The starting design is an 88-residue helical minibinder directed at the RNA polymerase sigma factor CnrH from Eubacteriales.

Target sequence: MKINNDNVVSELHKRNPKALDFIVDIYGGLIKSIVKKTLFNFKNSGSVDECVNDVFLGIWNNIDEFHKDNSFKSWIAAIAKYKAIDYQRKLIKEWNSKNIDGIEIQINDTVDKRILEKETYDELLKLLSKLKPRDKEIFIRRYFNGESTKEIAAKLNVNKEVINNRLSRGRKKLRKIIFSEVKKP

Starting binder sequence: MTINEEILEFVREAREVVERSEKNGGIILLFQLMYRDVMDNDDELEDEYFDIAGEQFDVLQEYLETGDLEKLKRELKKRLDKLEKLVS

Computed backbone of the complex, before any changes:
């Protein structure tokens, strides 16, 4: 029997293992991309593979909770995101991080000391410091700490639209700065 | 602007950032991170796009571990070529 986008959900409900093979083949790229994006700031070659396997298992075990009025792709992406955040939280705890003002700690204490070369770290901070302090914080939380816009909004006691607007404006500003820097003789 | 047109614009700009950065990969890294946030939620993106995206994150992570700027530039150029071919 050939699994396709029209029957994969029904075949997962039946626990047909060929449906899981289809998920690996067709959605594996999406799942891996989400996991790698969320965990890229952590040096741990095994955690990506473990998390990806847990995502596939999560799809298999929870397909009965999928509502047909939602996109299946979006449902898979949400599972991948939740699993990757859980793994990120475990990795953060294992870092023995100091209890300091937390937003810059992961750039200074964990990334710089374990992965990021000092010169690359200094360049990133120099660029981000061209943003207003609140926008710099939002960027670090979003892009380096893997926080969702919903989580950032809750922590900063603003609505998600405020975070989205600040990210959009900050991206435009930084893109202009970056492009200007690379064109200098 | 279609998603494919946005990808082609990204490819053009990313090539300039990659080719002209001479000192370190910080500018390249930040540009790639910001771009991904814009693109990830588009329902029209095919799984092959996400395969390339995952490889880009692998290249970025390797750079964070090694500091090898020339390898970063070389490997990102390969992925930008793949991405352009996908949407052309």
């Amino acid at each position: 029997m050939k699994i396709n986008n029209d029957n994969v959900v029904s075949e997962l409900h039946k626990r047909n293992p060929k449906a899981l093979d289809f998920i690996v083949d067709i959605y594996g790229g999406l799942i891996k991309s989400i996991v790698k994006k969320t965990l890229f700031n952590f040096k741990n070659s095994g955690s990506v593979d473990e998390c990806v396997n847990d995502v596939f298992l999560g799809i298999w075990n929870n397909i009965d909770e999928f509502h047909k009025d939602n996109s299946f792709k979006s449902w898979i992406a949400a599972i991948a995101k939740y699993k990757a955040i859980d793994y990120q939280r475990k990795l953060i705890k294992e870092w023995n991080s100091k209890n300091i003002d937390g937003i810059e700690i992961q750039i200074n204490d964990t990334v710089d000391k374990r992965i990021l070369e000092k010169e690359t770290y200094d360049e990133l901070l120099k660029l981000l410091s061209k943003l207003k302090p609140r926008d710099k914080e939002i960027f670090i939380r979003r892009y380096f700490n893997g926080e969702s816009t919903k989580e950032i909004a809750a922590k900063l006691n603003v609505n998600k639209e405020v975070i989205n607007n600040r990210l959009s404006r900050g991206r435009k500003k930084l893109r202009k700065i970056i492009f200007s820097e690379v064109k200098k003789p | 602007m279609t998603i494919n047109e946005e990808i082609l614009e990204f490819v053009r700009e990313a090539r300039e950032v990659v080719e002209r950065s001479e000192k370190n990969g910080g500018i390249i890294l930040l540009f790639q991170l910001m771009y991904r946030d814009v693109m990830d939620n588009d329902d029209e993106l095919e799984d092959e796009y996400f395969d390339i995206a995952g490889e880009q994150f692998d290249v970025l992570q390797e750079y964070l571990e090694t500091g090898d700027l020339e390898k970063l530039k070389r490997e990102l150029k390969k992925r930008l070529d793949k991405l352009e071919k996908l949407v052309s």

All structures and binding effects here are computed, not measured, and may be mistaken.

The binder's first helix lies along target Arg175, Ile178 and Phe179. Its second helix meets a hydrophobic surface around target Leu127 and Phe139, together with the basic Lys37, Arg142 and Arg171. Its third helix follows the target from Ile26 to Phe42.

## Step 1: p.Phe57Tyr

With p.Phe57Tyr, the binder is predicted to grip the target about as well as before. In the third helix, Phe57 rests against target Lys37 and Phe40. Tyrosine keeps both contacts and also reaches Lys36, suggesting that either ring serves. The starting design is retained.

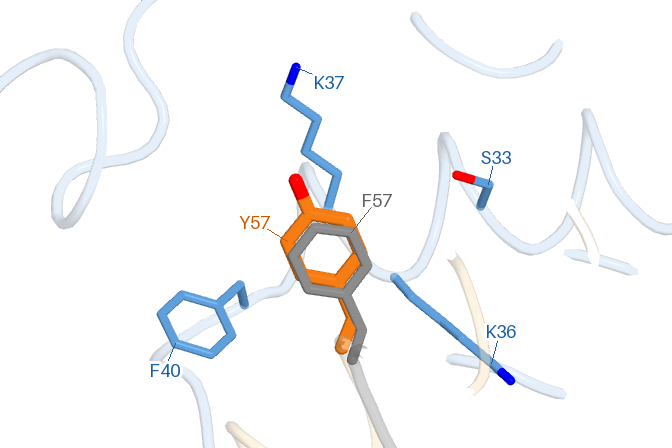
The p.Phe57Tyr site, with the old side chain gray, the new one orange, and target Lys36, Lys37 and Phe40 blue. In every panel, a dashed line is a polar contact in that particular model; the text follows the consensus of the predictions, so the two can differ.

## Step 2: p.Gln61Glu

The replacement p.Gln61Glu is expected to lower affinity. Gln61, in the third helix, hydrogen-bonds to the backbone of target Phe42, whereas glutamate only grazes nearby residues. A carboxylate cannot donate a hydrogen bond as an amide can, which may explain the loss. Gln61 stays.

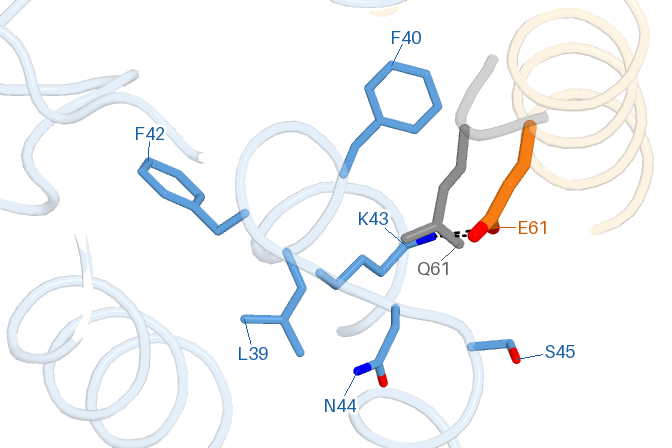
The p.Gln61Glu site with target Phe40, Phe42, Lys43 and Asn44.

## Step 3: p.Leu64Phe

If the binder is given p.Leu64Phe, it is predicted to bind far worse. Leu64, in the third helix, sits against target Phe40. The variant cannot be placed reliably on the target, so no new contacts are available to explain the result. Leu64 stays.

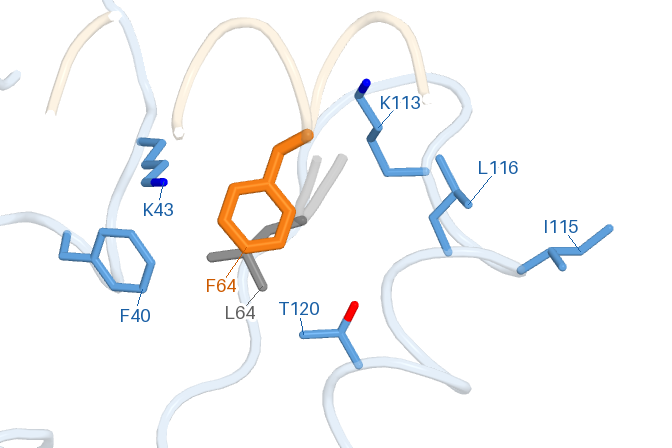
The p.Leu64Phe site with target Phe40, Leu116 and Thr120.

## Step 4: p.Asp47Met

With p.Asp47Met, the binder is predicted to grip better. Asp47, in the third helix, lies against target Ile26 and Tyr27 and hydrogen-bonds to the backbone of Gly29 and Leu30. Methionine gives up those bonds and nestles against target Tyr27 and Lys73. A flexible nonpolar chain probably suits this spot better than a charge, which is costly to strip of water. This becomes the best design so far.

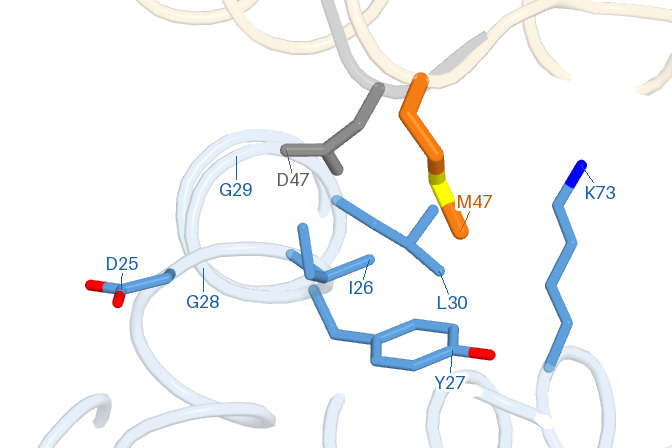
The p.Asp47Met site with target Tyr27, Gly29, Leu30 and Lys73.

## Step 5: p.Asp58His

The replacement p.Asp58His is expected to lower affinity sharply. Asp58, in the third helix, forms a salt bridge with target Lys36. Histidine instead meets target Phe42, with the binder docked differently. The charge pair may help hold the helix in register, and Asp58 is kept.

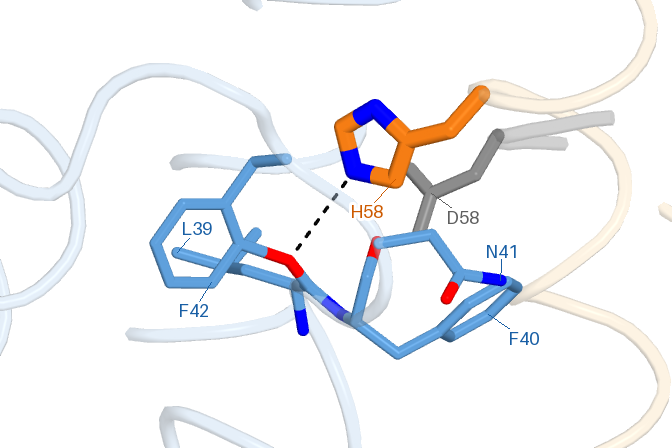
The p.Asp58His site with target Phe40 and Phe42, the old binder overlaid on the new pose.

## Step 6: p.Asp43Ser

Given p.Asp43Ser, the binder is predicted to bind worse. This loop position only brushes target Lys73 before the change, and Lys73 and Ser74 after it, so local contacts explain little. Farther away, binder Leu29 and Leu30 lose touch with target Phe40 and Leu128, respectively. The replacement is dropped.

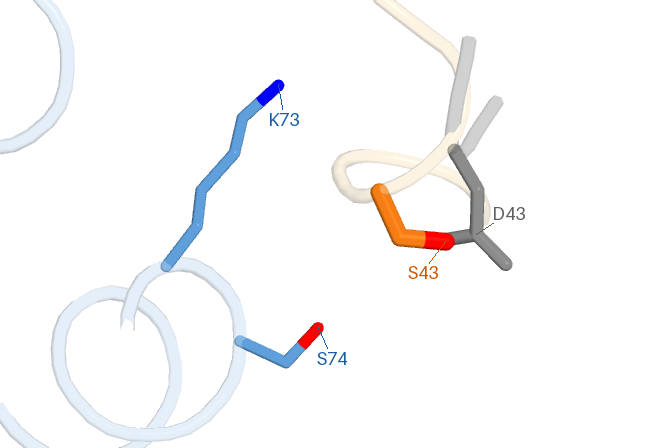
The p.Asp43Ser site with target Lys73 and Ser74.

## Step 7: p.Asp58Pro

With p.Asp58Pro, the modelled grip is far weaker. The salt bridge to target Lys36 disappears, proline finds no lasting partner, and the binder sits differently. Proline may also distort the third helix, but the similar result with histidine points to the missing charge pair as a shared cause. Asp58 stays.

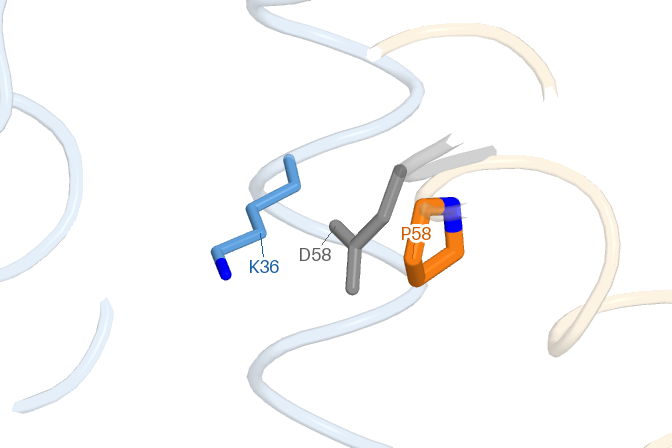
The p.Asp58Pro site with target Lys36.

## Step 8: p.Leu64Phe alongside Met47

In the binder that now carries Met47, p.Leu64Phe is expected to lower affinity. Leucine touches target Phe40 and Asn41, while phenylalanine touches Phe40, Glu117 and Thr120. Binder Gln61 loses its hydrogen bond to the target Asn41 backbone, and binder Leu33 parts from target Phe40 and Tyr143. The larger ring seems to unsettle nearby packing, and leucine is kept.

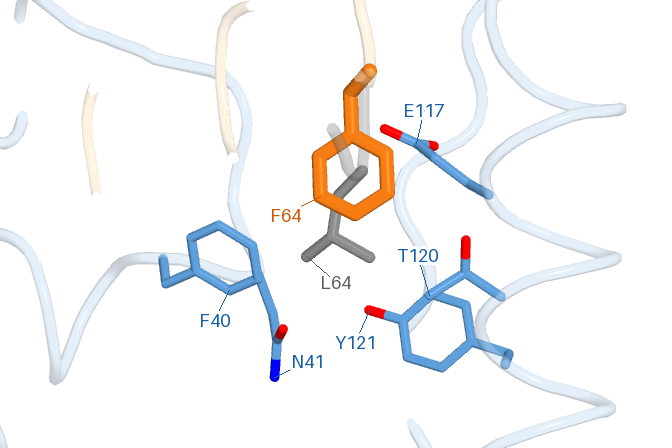
The p.Leu64Phe site with target Phe40, Asn41, Glu117 and Thr120.

## Step 9: p.Phe50Thr

If given p.Phe50Thr, the binder is expected to bind far worse. Phe50, in the third helix, spans target Leu30, Ser33 and Lys73. Threonine still touches Leu30 and makes a backbone hydrogen bond to Ser33, but Lys73 is lost and the binder shifts. A small polar side chain probably cannot cover the same surface. Phe50 stays.

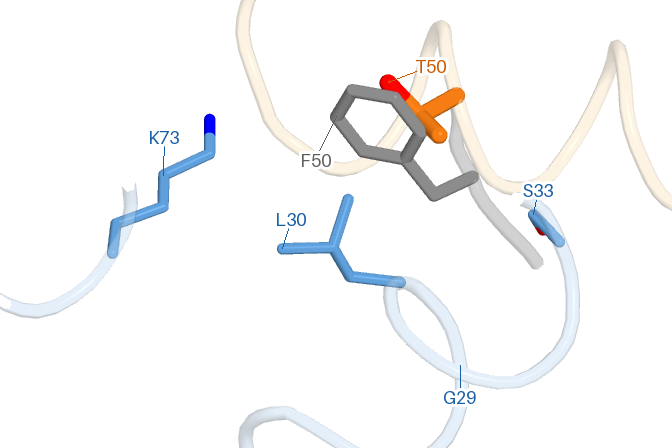
The p.Phe50Thr site with target Leu30, Ser33 and Lys73.

## Step 10: p.Leu33Phe

With p.Leu33Phe, the binder is predicted to grip less well. Leu33, in the second helix, lies among target Phe40, Tyr143 and Phe144. Phenylalanine exchanges Phe40 for Phe139 and Leu174, while binder Ile27 and Leu30 lose hydrophobic contacts and binder Arg36 nears the like charge of target Lys37. The added bulk appears to cost more than it gains, and Leu33 remains.

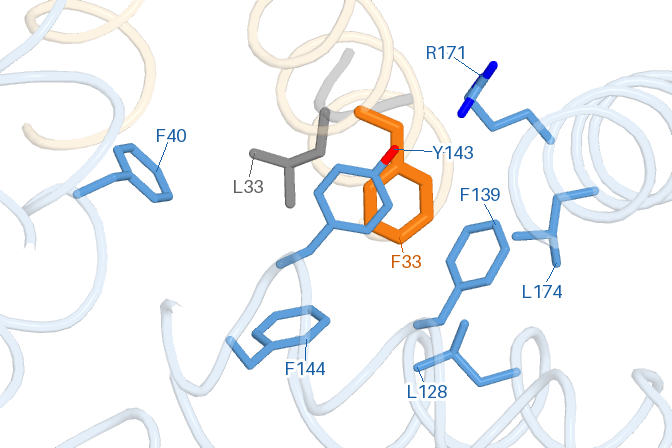
The p.Leu33Phe site with target Phe40, Phe139, Tyr143, Phe144 and Leu174.

## Step 11: p.Asp37Glu

The replacement p.Asp37Glu is expected to reduce affinity. From the second helix, Asp37 forms salt bridges with target Lys37, Arg142 and Arg171 and a hydrogen bond with Tyr143. Glutamate leans on Arg171 and pairs with Arg175 as the binder shifts. Since the charge is unchanged, the longer chain probably fits this network less well. Asp37 stays.

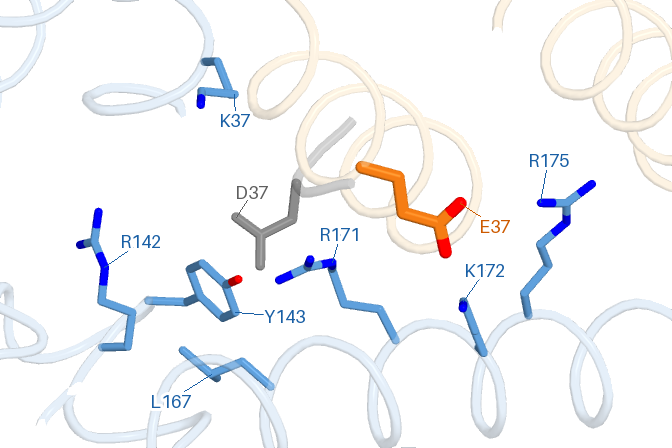
The p.Asp37Glu site with target Lys37, Arg142, Tyr143, Arg171 and Arg175.

## Step 12: p.Met34Phe

Given p.Met34Phe, the binder is predicted to bind much as before. Met34, in the second helix, rests on target Phe139, Arg171 and Leu174, whereas phenylalanine only skims Arg175. The binder shifts, and new contacts, such as its Ile28 against target Phe40, may offset the loss. The replacement is not carried forward.

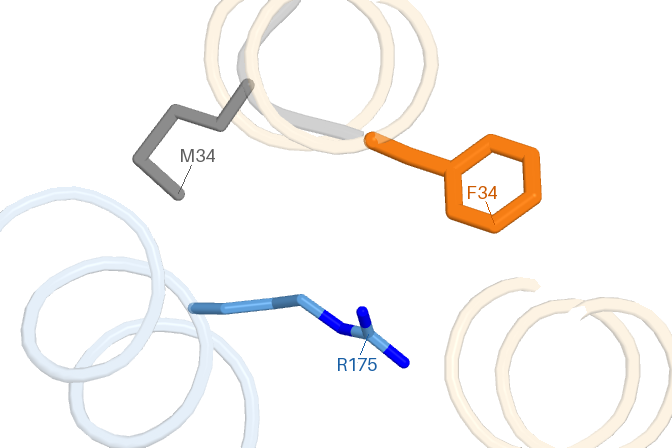
The p.Met34Phe site with target Arg175, the old binder overlaid on the new pose.

## Step 13: p.Glu13Phe

With p.Glu13Phe, the computed grip weakens. Glu13, in the first helix, pairs with target Arg175 and lies against Phe179. Phenylalanine preserves only the Phe179 contact, and the binder shifts. Aromatic packing apparently does not make up for the salt bridge, so Glu13 is kept.

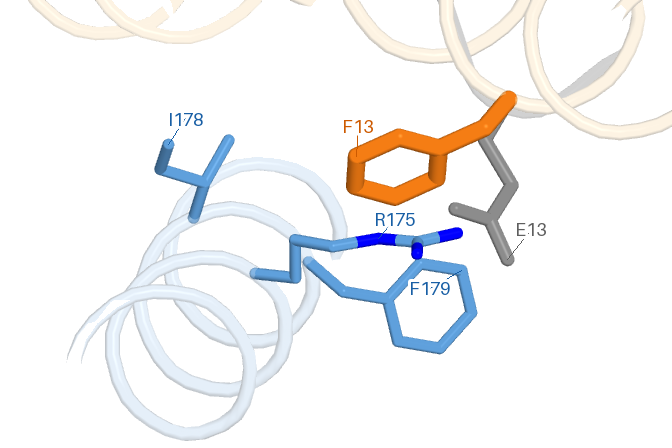
The p.Glu13Phe site with target Arg175, Ile178 and Phe179.

## Step 14: p.Met34His

The replacement p.Met34His is expected to raise affinity. Histidine abandons methionine's contacts with target Phe139, Arg171 and Leu174 and makes no persistent ones itself. The binder shifts, bringing its Lys23 against target Glu123, to which its Asn24 backbone now hydrogen-bonds. The gain may come from this reseating, although phenylalanine also moves the binder and the contacts do not explain why histidine fares better. This becomes the best design so far.

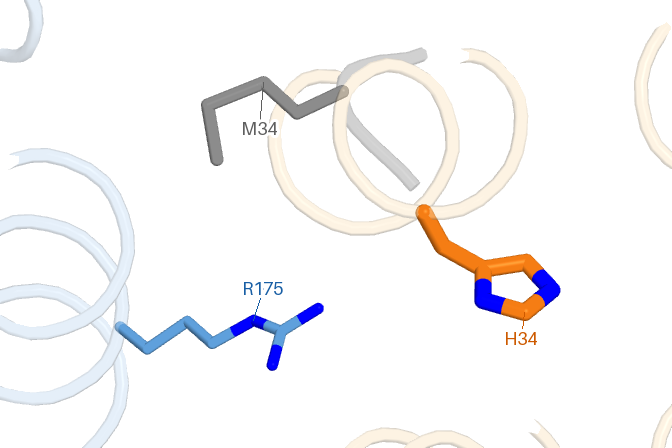
The p.Met34His site with target Arg175, the old binder overlaid on the new pose.

## Step 15: p.Asp51Gln

If the binder is given p.Asp51Gln, it is expected to bind about equally well. Both side chains merely graze target Gly29 from the third helix, which suggests that charge matters little here. Some second-helix contacts rearrange with no clear net effect. Asp51 stays.

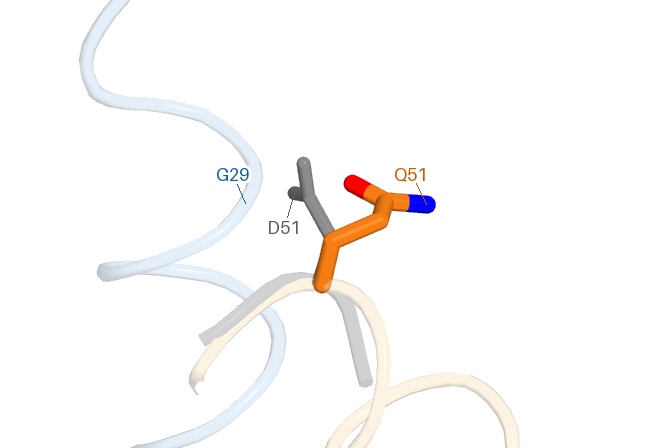
The p.Asp51Gln site with target Gly29.

## Step 16: p.Arg36Asp

With p.Arg36Asp, the binder is predicted to grip better. Arg36, in the second helix, touches target Tyr143 but lies close to the positive Arg142. Aspartate forms a salt bridge with target Lys37, hydrogen-bonds to Tyr143 and rests against Tyr143 and Arg171. Reversing the charge plausibly turns repulsion into attraction at this basic patch. The replacement is kept.

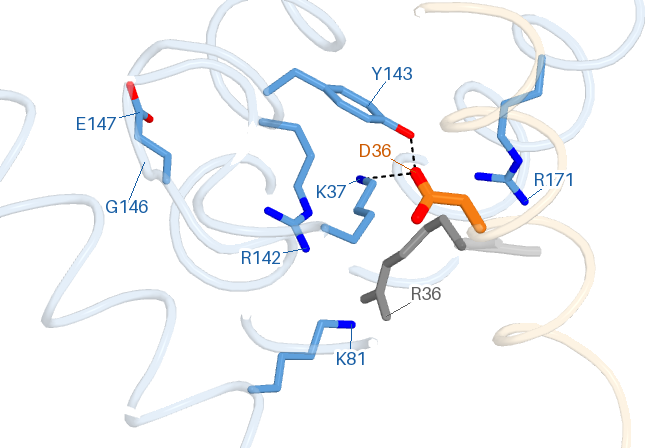
The p.Arg36Asp site with target Lys37, Arg142, Tyr143 and Arg171.

## What the predictions favor

The best design overall carries p.Met34His, p.Arg36Asp and p.Asp47Met, and is predicted to bind far better than the starting design.

Final binder sequence: MTINEEILEFVREAREVVERSEKNGGIILLFQLHYDDVMDNDDELEMEYFDIAGEQFDVLQEYLETGDLEKLKRELKKRLDKLEKLVS

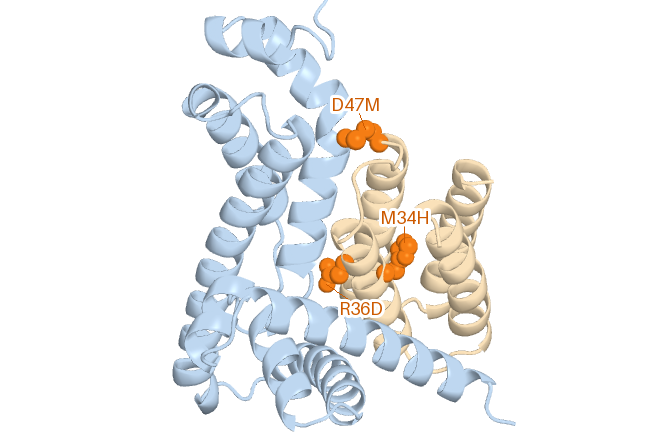
The final complex, with the target pale blue, the binder pale orange and the side chains that differ from the start as orange spheres.

The predictions favor acidic side chains opposite the target's basic residues. In the final complex, binder Glu13 pairs with target Arg175, Asp36 with Lys37, Asp37 with Arg171 and Arg175, and Asp58 with Lys36.

Along the third helix, they favor nonpolar side chains of suitable size: flexible Met47 against target Tyr27 and Leu30, aromatic Phe50 against target Leu30 and Lys73, and Leu64 against target Phe40. Binder position 57 accepts phenylalanine or tyrosine, and position 51 aspartate or glutamine. Histidine at 34 and aspartate at 43 are preferred for reasons the contacts leave unclear.

The changes to avoid in the binder, mostly assessed before His34 shifts its seating, are removing the acid at 13 or 58, lengthening it at 37, turning Gln61 into an acid, replacing Phe50 with a small polar residue, and enlarging Leu33 or Leu64 to phenylalanine. The predictions also disfavor a positive charge at binder position 36, beside the target's basic patch.